User: Burying a charged side chain costs it its water, so how does an antibody grip a surface where charges and greasy patches sit side by side? That is the problem on the bacterial Bll1572 protein, and I have an Fv to start from.

Target sequence: MITREELYELVWSAPMIKVAEKFDVSGSYLARVCTALRVPRPERGYWAKLAVGKAPKRPALPEPQPGDPIVWSRTDEL

Starting heavy and light chains: VH: QVQLVESGGGLVKPGGSLRLSCVSSGFTDDNFLLSWVRQAPGGGLEWVANIGSYTDLTYYVDSVKGRFTSSRDNTKNSLFLQLNSLRAEDTGIYYCTRFNTRGSNWGQGTLVTVSS VL: DVVLTQSPLSLPVILGQPASISCRSSQSLVNRNGDILFNWFQQRPGQSPRRLIYKVSNRASGVPERFSGSGSGTDFTLEISRVEAEDVGIYYCMQYSYPPWTFGQGTKVEIK

The two are predicted to dock like this:
Amino acid sequence: MITREELYELVWSAPMIKVAEKFDVSGSYLARVCTALRVPRPERGYWAKLAVGKAPKRPALPEPQPGDPIVWSRTDEL
Amino acid sequence: QVQLVESGGGLVKPGGSLRLSCVSSGFTDDNFLLSWVRQAPGGGLEWVANIGSYTDLTYYVDSVKGRFTSSRDNTKNSLFLQLNSLRAEDTGIYYCTRFNTRGSNWGQGTLVTVSS
Amino acid sequence: DVVLTQSPLSLPVILGQPASISCRSSQSLVNRNGDILFNWFQQRPGQSPRRLIYKVSNRASGVPERFSGSGSGTDFTLEISRVEAEDVGIYYCMQYSYPPWTFGQGTKVEIK
């Protein structure tokens, strides 16, 4: 089980495919989890830009709205 | 078999400090959230802190923010809760838990008494 | 904060008879996915809490069939179809749909 806040820190610390490996899911599946939890994730090319000091500022984690899911577990269905 | 063992509770005066420990064994599944939950003398339960399984991210209930700090040492399978600036209302049994959608494991708890 | 209000707070019961505990939430616990992250816990005398029910109505592993949960977005019920002596203890509802995660005040179940 992981919170919105921890997922946000993970996806902005490593490429999606590396983060997805921690949960034994595909990168595309983890992207859907981010969408369901309203967690912004890096766009294509972010890590290449970061390596040369040209990465855009990462967006803030938005405040949850009423009804927004706040946790996810690999055993949960999307 | 998962086991959680808390320690470090005791009697302390207001404004004092304690360090609680939770040692885990039998963990083979990292799909759990680690937490501290306390139980007041009247039986009331309060979720206190939530610790990330993959990061050092910690979340605290407002009543303990700035006073309590949780940390983890994965080399010792240990979770810690540093209790600072203790108040009488912090008195209770402190449980270490691991928790997901379907299941939870709780330690036996460790008693913290804050009294003059 | 989400407030969970249990009723009754003290429940004397008769062995072999049914018992029922209510929990009411100050707001709907239904999230956008249709999930209700609502649990029942049991704490026997001198023991740590254990989970009885998850997601409103699902029995946790090893929980006897005499325990059942039901409810909607704000009103939840734990039922014991035939009370046994081992059912003595304090029962708590709990939600983690919204932070902070909160518990009800507990219902003490004791044999008459």
């Amino acid at each position: 089980m992981i919170t919105r806040e921890e997922l946000y820190e993970l996806v902005w610390s490593a490429p999606m495919i590396k983060v997805a490996e921690k949960f034994d899911v595909s990168g595309s599946y983890l992207a859907r989890v981010c969408t369901a939890l309203r967690v912004p994730r890096p766009e294509r090319g972010y890590w290449a830009k970061l390596a040369v000091g040209k990465a855009p500022k990462r967006p803030a984690l938005p405040e949850p709205q009423p009804g927004d899911p706040i946790v996810w577990s690999r055993t949960d269905e999307l | 078999q998962v086991q959680l063992v808390e320690s470090g509770g005791g009697l302390v005066k207001p404004g004092g400090s304690l360090r609680l420990s939770c040692v885990s064994s039998g963990f083979t599944d990292d799909n759990f959230l680690l937490s501290w939950v306390r139980q007041a003398p009247g039986g009331g339960l309060e979720w206190v802190a939530n610790i990330g399984s993959y990061t050092d991210l910690t979340y605290y209930v407002d009543s303990v923010k700035g006073r309590f700090t949780s940390s983890r040492d994965n080399t010792k399978n240990s979770l810690f809760l540093q209790l600072n600036s203790l108040r009488a209302e912090d008195t209770g049994i402190y449980y270490c838990t691991r928790f997901n959608t379907r299941g939870s494991n709780w330690g036996q708890g460790t008693l913290v008494t804050v009294s003059s | 904060d989400v407030v969970l209000t249990q009723s009754p707070l003290s429940l004397p019961v008769i062995l072999g008879q049914p018992a029922s505990i209510s929990c009411r939430s100050s707001q709907s616990l239904v999230n956008r996915n249709g999930d209700i992250l609502f649990n029942w816990f049991q704490q026997r005398p001198g023991q740590s809490p254990r989970r009885l029910i998850y997601k409103v109505s699902n029995r946790a592993s090893g929980v006897p069939e005499r325990f059942s949960g039901s409810g909607s977005g704000t009103d939840f019920t734990l039922e014991i179809s035939r009370v046994e002596a081992e059912d003595v203890g304090i029962y708590y509802c709990m939600q983690y749909s919204y932070p902070p995660w909160t518990f009800g005040q507990g219902t003490k179940v004791e044999i008459k």

Reply: It has to cover the nonpolar patches while giving the polar groups new partners. All structures and binding effects here are predictions, not experimental findings. Numbering runs sequentially along each chain, without an antibody scheme.

At the start, heavy CDR-H2 lies against the target's helical residues E5, E6, L10, K22 and F23. The target's M1 sits among heavy L33, F99 and N100 and light Y96. Its loop from G67 to D76 meets mainly the light chain, along with heavy N31 and T101.

User: Does L to V at heavy position 57 make the binder bind better?

Reply: Yes, predicted binding goes up. In CDR-H2, leucine rests against the target's E5 and E6, and valine keeps both and adds E9. The shorter, branched side chain may fit more snugly along the carbon stems of these glutamates. This variant becomes the working design.

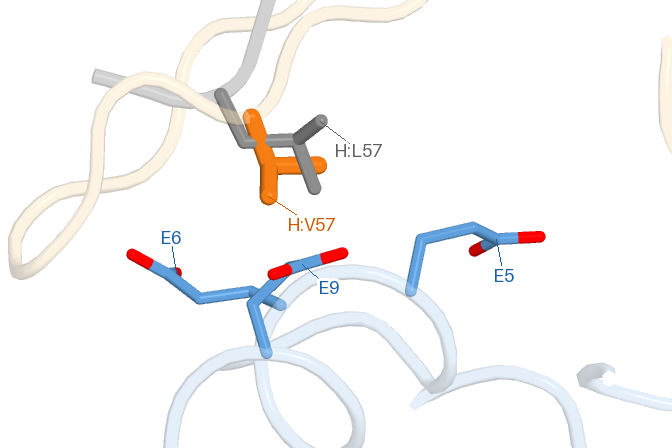
Heavy L to V at position 57 beside target E5, E6 and E9, with the old side chain gray, the new one orange and target residues blue. Dashes in these pictures mark polar contacts in a single prediction; some don't hold up in repeat predictions, and the text doesn't count them.

User: Are heavy L to N at position 33, Y to W at 54 and F to L at 99 likely to make it stickier?

Reply: No, it is predicted to be far less sticky, and no reliable bound arrangement emerges. Heavy L33 and F99 cover the target's M1, while heavy Y54 lies against E6, L10 and F23. Thinning the nonpolar cover on methionine or enlarging the ring could each be costly, but their effects can't be separated.

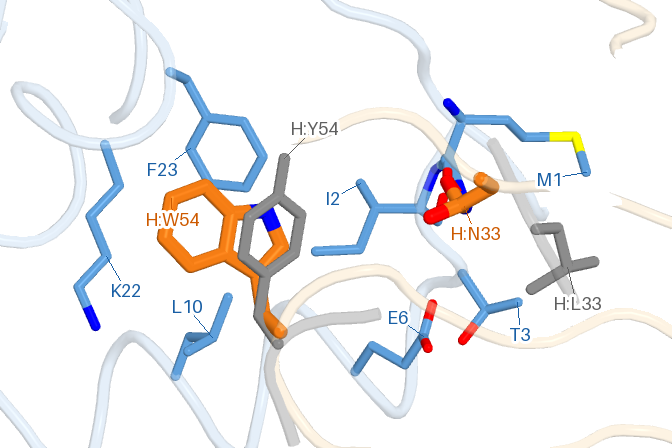
Heavy Y to W at 54 and L to N at 33, with target M1, T3, E6, L10 and F23.

User: Would heavy N to Q at position 31 and Y to L at 54, with light N to P at 31, help or hurt?

Reply: They hurt badly in the prediction, leaving the binder's placement uncertain. Heavy N31 shares a backbone hydrogen bond with the target's M1, and light N31 grazes G67 and P69. Leucine removes a flat ring and proline constrains CDR-L1, so there are several suspects.

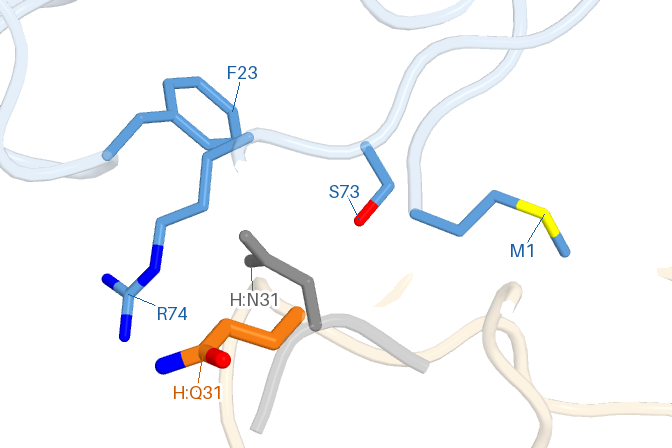
Heavy N to Q at 31, with target M1, F23, S73 and R74.

User: Does heavy G to A at position 52, with light N to S at 31, improve or worsen binding?

Reply: It worsens predicted binding sharply, with no dependable complex. Heavy G52 only brushes the target's E6, and light N31 is similarly peripheral, so contacts explain little. Glycine may allow a CDR-H2 shape that alanine disturbs.

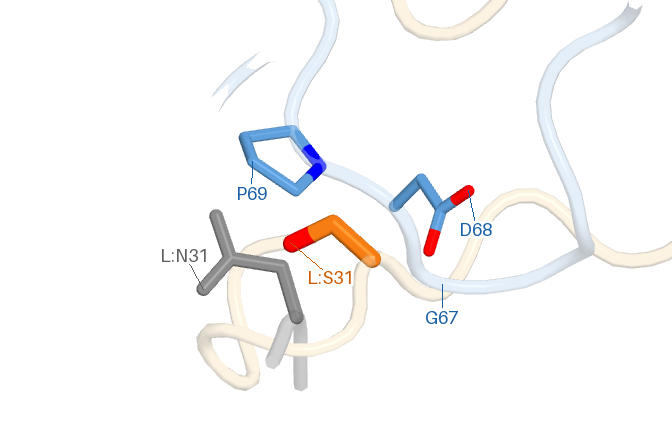
Light N to S at 31, with target G67, D68 and P69.

User: Is Y to F at heavy position 54 expected to keep, gain or lose binding?

Reply: It is expected to lose a great deal, and the model cannot place the binder with confidence. Only a hydroxyl is removed. Yet tyrosine's hydrogen bond to the target's E6 involves backbone, and phenylalanine could in principle cover L10 and F23 too, so the contacts don't explain this. The working design keeps tyrosine.

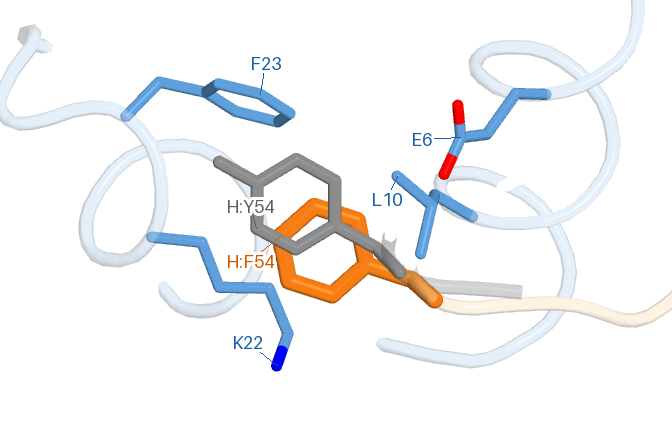
Heavy Y to F at 54, with target E6, L10, K22 and F23.

User: Does W to F at light position 101 make it bind better?

Reply: No, predicted binding stays about the same. This CDR-L3 tryptophan leans on the target's V71, whereas phenylalanine just skims I70 and V71. A smaller aromatic ring seems sufficient, but the edit is not carried forward.

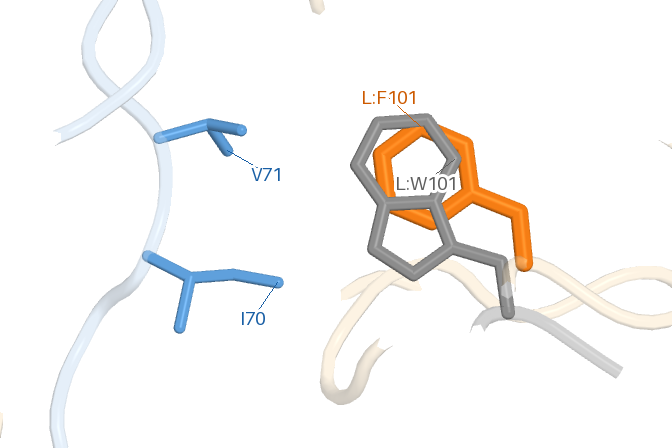
Light W to F at 101, with target I70 and V71.

User: Are heavy G to F at position 52 and N to Q at 100 likely to make it stickier?

Reply: No, likely much less sticky, with no trustworthy docking. A large ring replaces the glycine near the target's E6, and the CDR-H3 side chain against M1 grows longer. Crowding at either spot is plausible.

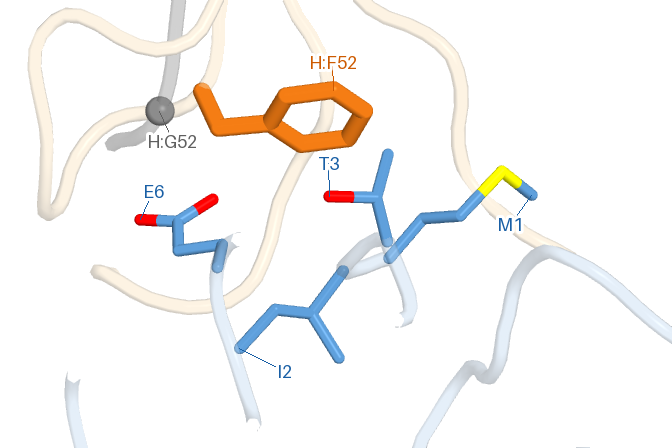
Heavy G to F at 52, with target M1, I2, T3 and E6.

User: Would heavy Y to F at position 54 and T to Y at 55, with light R to K at 32, help or hurt?

Reply: They are predicted to hurt greatly, and the bound arrangement becomes unclear. Heavy T55 hydrogen-bonds to the target's E6 and touches L10, a close fit that tyrosine might disrupt. Light R32 forms a salt bridge with D68, which lysine could make with different geometry. The edit at 54 already fares poorly alone in this working design, so the other two can't be judged.

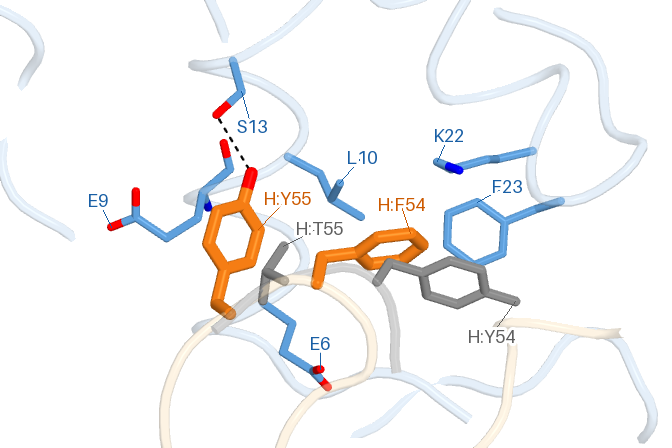
Heavy Y to F at 54 and T to Y at 55, with target E6, E9, L10 and F23.

User: Do heavy Y to R at position 54 and T to Q at 101, with light V to I at 30, improve or worsen binding?

Reply: They worsen it severely in the model, which finds no convincing complex. Arginine might suit the target's E6, but it would put a charge beside L10 and F23. Heavy T101's hydrogen bond to D76 is also at stake, while light V30 hardly reaches G67. No single edit can be blamed.

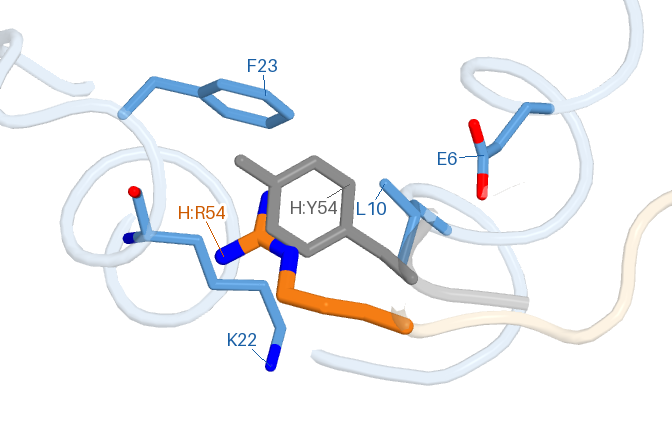
Heavy Y to R at 54, laid onto the earlier design's pose, with target E6, L10, K22 and F23.

User: With heavy N to D at position 31 and light Y to R at 98, should it keep, gain or lose binding?

Reply: It is predicted to gain. In CDR-H1, aspartate keeps the backbone bond to the target's M1 and adds hydrogen bonds to S73, T75 and the backbone of R74. Neighboring heavy D30 gains a salt bridge to R74. Light R98 gives up tyrosine's hydrogen bond to G67 and makes only glancing contact. A carboxylate collecting hydrogen bonds from the loop is the likelier explanation, though it isn't tested alone. Both edits enter the working design.

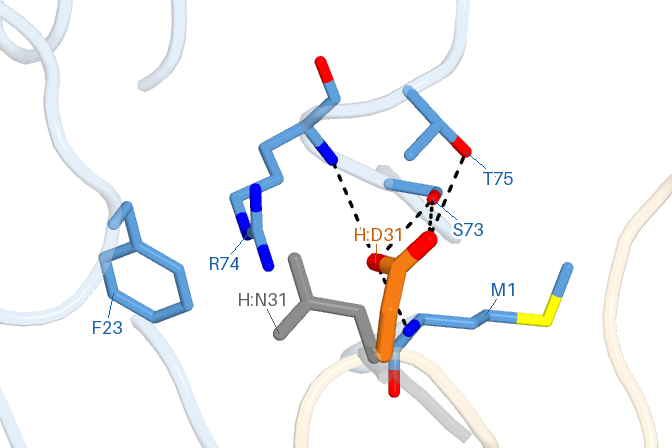
Heavy N to D at 31, with target M1, S73, R74 and T75.

User: Do heavy D to P at position 30 and G to K at 52, with light N to R at 31, make it bind better?

Reply: No, predicted binding is far worse, with no settled placement. Proline cannot keep heavy D30's salt bridge to the target's R74. Long, charged side chains also replace the glycine near E6 and the asparagine against G67, and either might not fit.

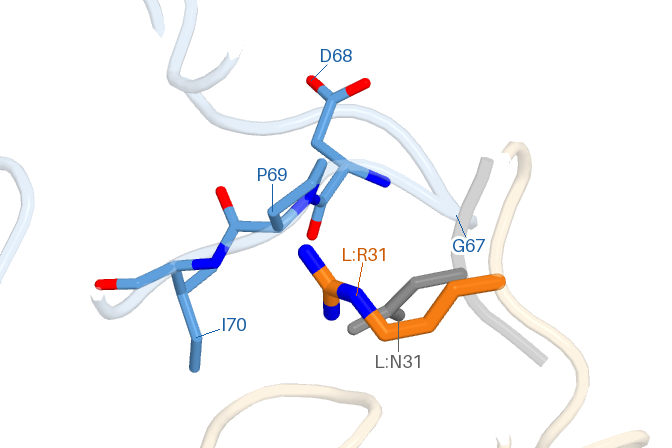
Light N to R at 31, laid onto the earlier design's pose, with target G67, D68, P69 and I70.

User: Are heavy F to I at position 32, L to P at 33 and Y to S at 54 likely to make it stickier?

Reply: No, likely far less sticky, and the modelled complex is unreliable. Heavy L33 sits against the target's M1, with F32 at its fringe, and serine is too small to replace a ring spanning I2, L10 and F23. Lost nonpolar contact or a distorted CDR-H1 could be responsible.

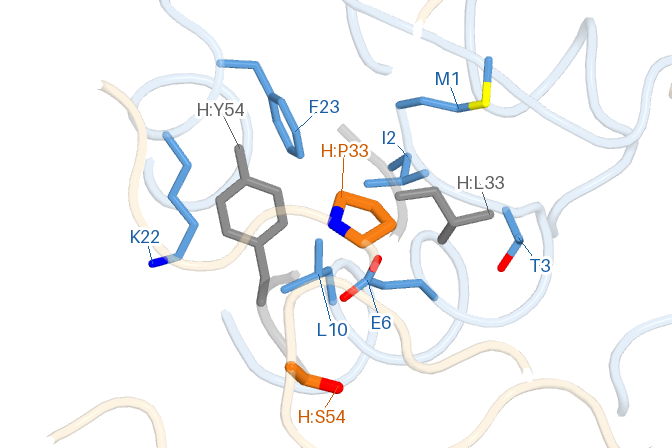
Heavy Y to S at 54 and L to P at 33, laid onto the earlier design's pose, with target M1, I2, L10 and F23.

User: Would D to V at heavy position 31 help or hurt?

Reply: It hurts greatly in the prediction, leaving no credible bound structure. Valine's side chain cannot accept the hydrogen bonds that aspartate makes around the target's S73, R74 and T75. As a lone edit, it is good evidence that this position favors a polar acceptor.

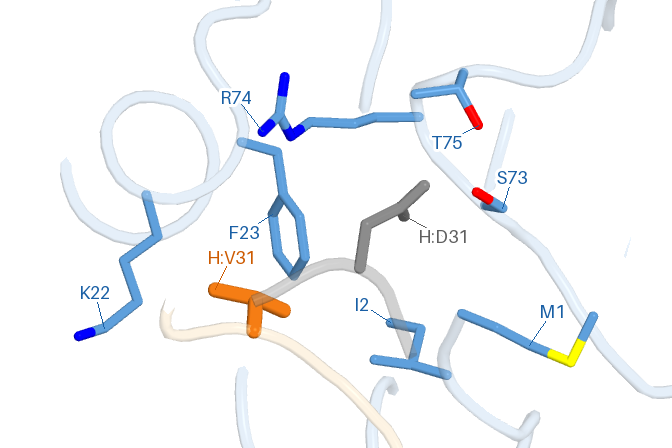
Heavy D to V at 31, laid onto the earlier design's pose, with target M1, S73, R74 and T75.

User: Does Y to T at light position 96 improve or worsen binding?

Reply: It worsens predicted binding, more moderately. This CDR-L3 tyrosine spans the target's M1 and V71, while threonine scarcely reaches I70. Heavy N100 also loses contact with M1. New contacts with the target's K22 and R38 evidently don't make up for the missing ring.

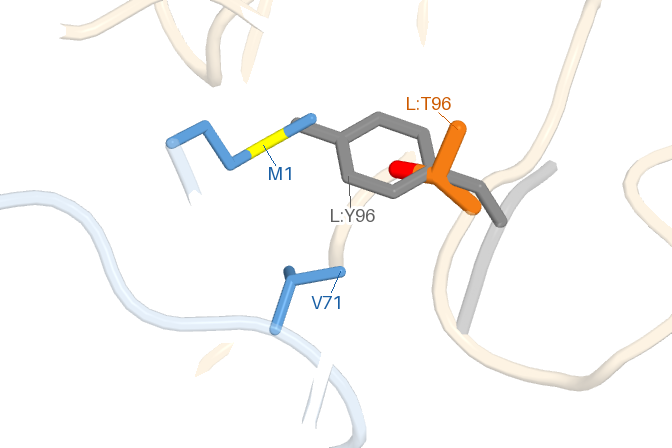
Light Y to T at 96, with target M1 and V71.

User: With heavy Y to H at position 54 and V to W at 57, should it keep, gain or lose binding?

Reply: It is expected to lose heavily, with no well-defined docking. Histidine is a smaller, more polar partner for the target's I2, L10 and F23, and tryptophan may be too bulky against E5, E6 and E9. Either could unsettle CDR-H2.

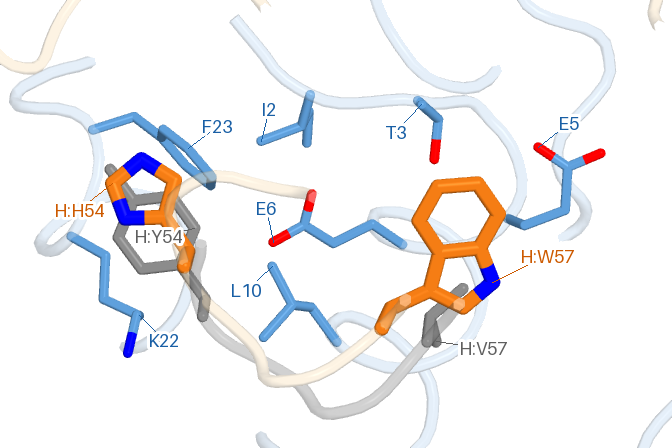
Heavy Y to H at 54 and V to W at 57, with target I2, E5, E6, L10 and F23.

User: Do heavy L to P at position 34 and Y to F at 54, with light D to K at 35, make it bind better?

Reply: Yes, predicted binding goes up. In CDR-L1, light D35 has no stable target contact, but lysine forms a salt bridge with D76 and hydrogen-bonds to the backbone of E77. Light K55 now pairs with D76 too, so reversing the charge plausibly draws in this acidic tail. Heavy T101 switches from D76 to S73, and heavy D31 and N100 each give up a contact with M1.

Heavy F54 lies against the target's I2, E6, K22 and F23, while heavy P34 makes no lasting contact. Since phenylalanine fares so poorly earlier, its effect seems to depend on the rest of the binder. All three edits join the working design, with the credit unresolved.

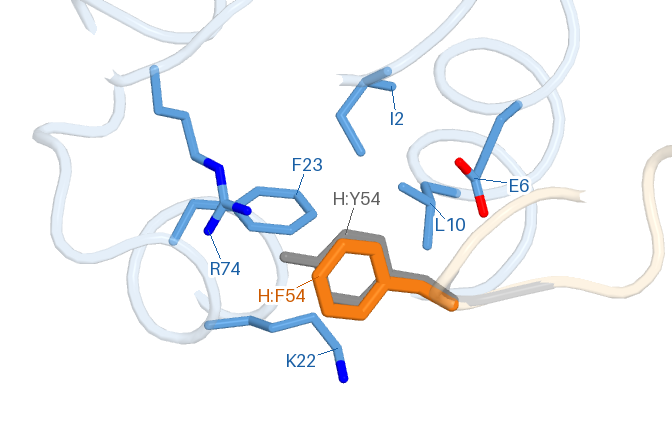
Heavy Y to F at 54, with target I2, E6, L10, K22 and F23.

User: Are heavy D to G at position 31, with light L to I at 37 and W to D at 101, likely to make it stickier?

Reply: No, likely much less sticky. Heavy G31 offers only a backbone bond to the target's M1, abandoning S73 through T75, and heavy D30 loses R74. Light D101 no longer covers I70 and V71, while light 37 stays marginal to V71. Both the polar and nonpolar losses probably contribute.

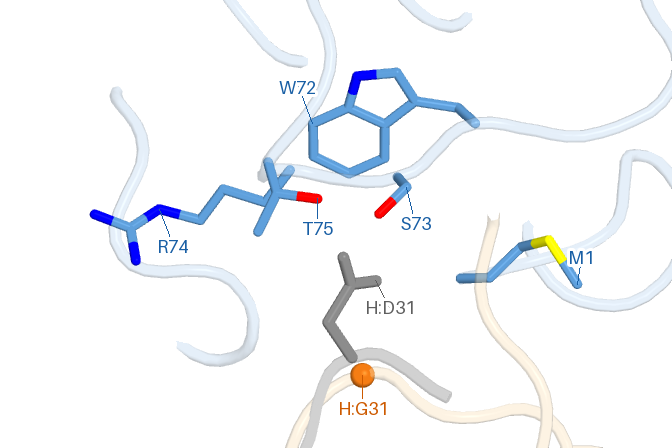
Heavy D to G at 31, with target M1, S73, R74 and T75.

User: Would N to V at light position 33 help or hurt?

Reply: Neither, really, in the prediction. Both side chains rest against the target's P69, suggesting that this contact doesn't need an amide. Light N31 slips off G67 and light R32 nears the like-charged target R38, with little net effect. The working design keeps asparagine.

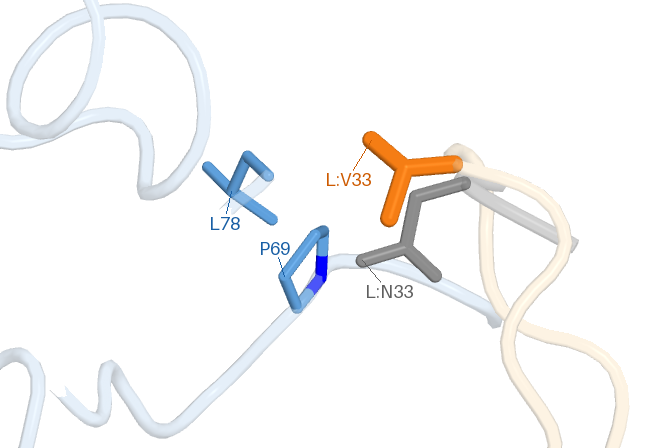
Light N to V at 33, with target P69 and L78.

User: Which design comes out best overall?

Reply: The one with heavy N to D at 31, L to P at 34, Y to F at 54 and L to V at 57, plus light D to K at 35 and Y to R at 98. It is predicted to bind far better than the start, with a confidently modelled interface.

Final sequences: VH: QVQLVESGGGLVKPGGSLRLSCVSSGFTDDDFLPSWVRQAPGGGLEWVANIGSFTDVTYYVDSVKGRFTSSRDNTKNSLFLQLNSLRAEDTGIYYCTRFNTRGSNWGQGTLVTVSS VL: DVVLTQSPLSLPVILGQPASISCRSSQSLVNRNGKILFNWFQQRPGQSPRRLIYKVSNRASGVPERFSGSGSGTDFTLEISRVEAEDVGIYYCMQYSRPPWTFGQGTKVEIK

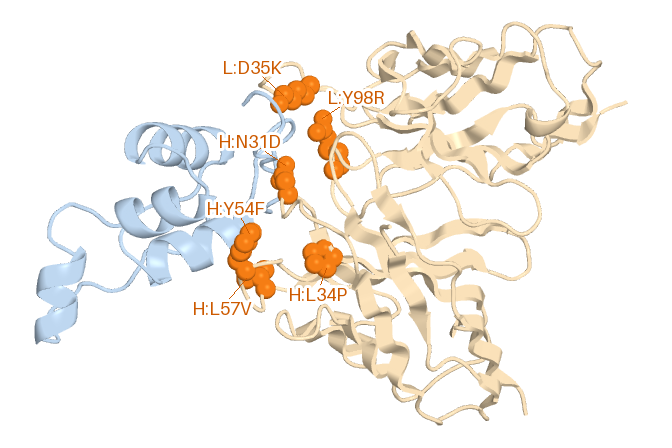
The final complex, with the target pale blue, the binder pale orange and side chains that differ from the start as orange spheres.

User: So what does this target want from a binder?

Reply: The predictions favor charges matched to each part of its loop. Heavy D30 and D31 serve target S73 through T75, light K35 and K55 pair with D76, and light R32 pairs with D68.

They also favor nonpolar cover on the target's M1, I70 and V71, from heavy L33 and F99, light Y96 and P99, and an aromatic ring at light 101. Along the helices, the preferred set is a compact valine at heavy 57, heavy S53 and T55 hydrogen-bonding to E6, and tyrosine or phenylalanine at heavy 54 against F23, depending on context.

The clearest things to avoid are a greasy side chain at heavy 31 and a small one at light 96. Replacing heavy G52 or putting other residue types at heavy 54 also looks risky, although those edits appear only in combinations.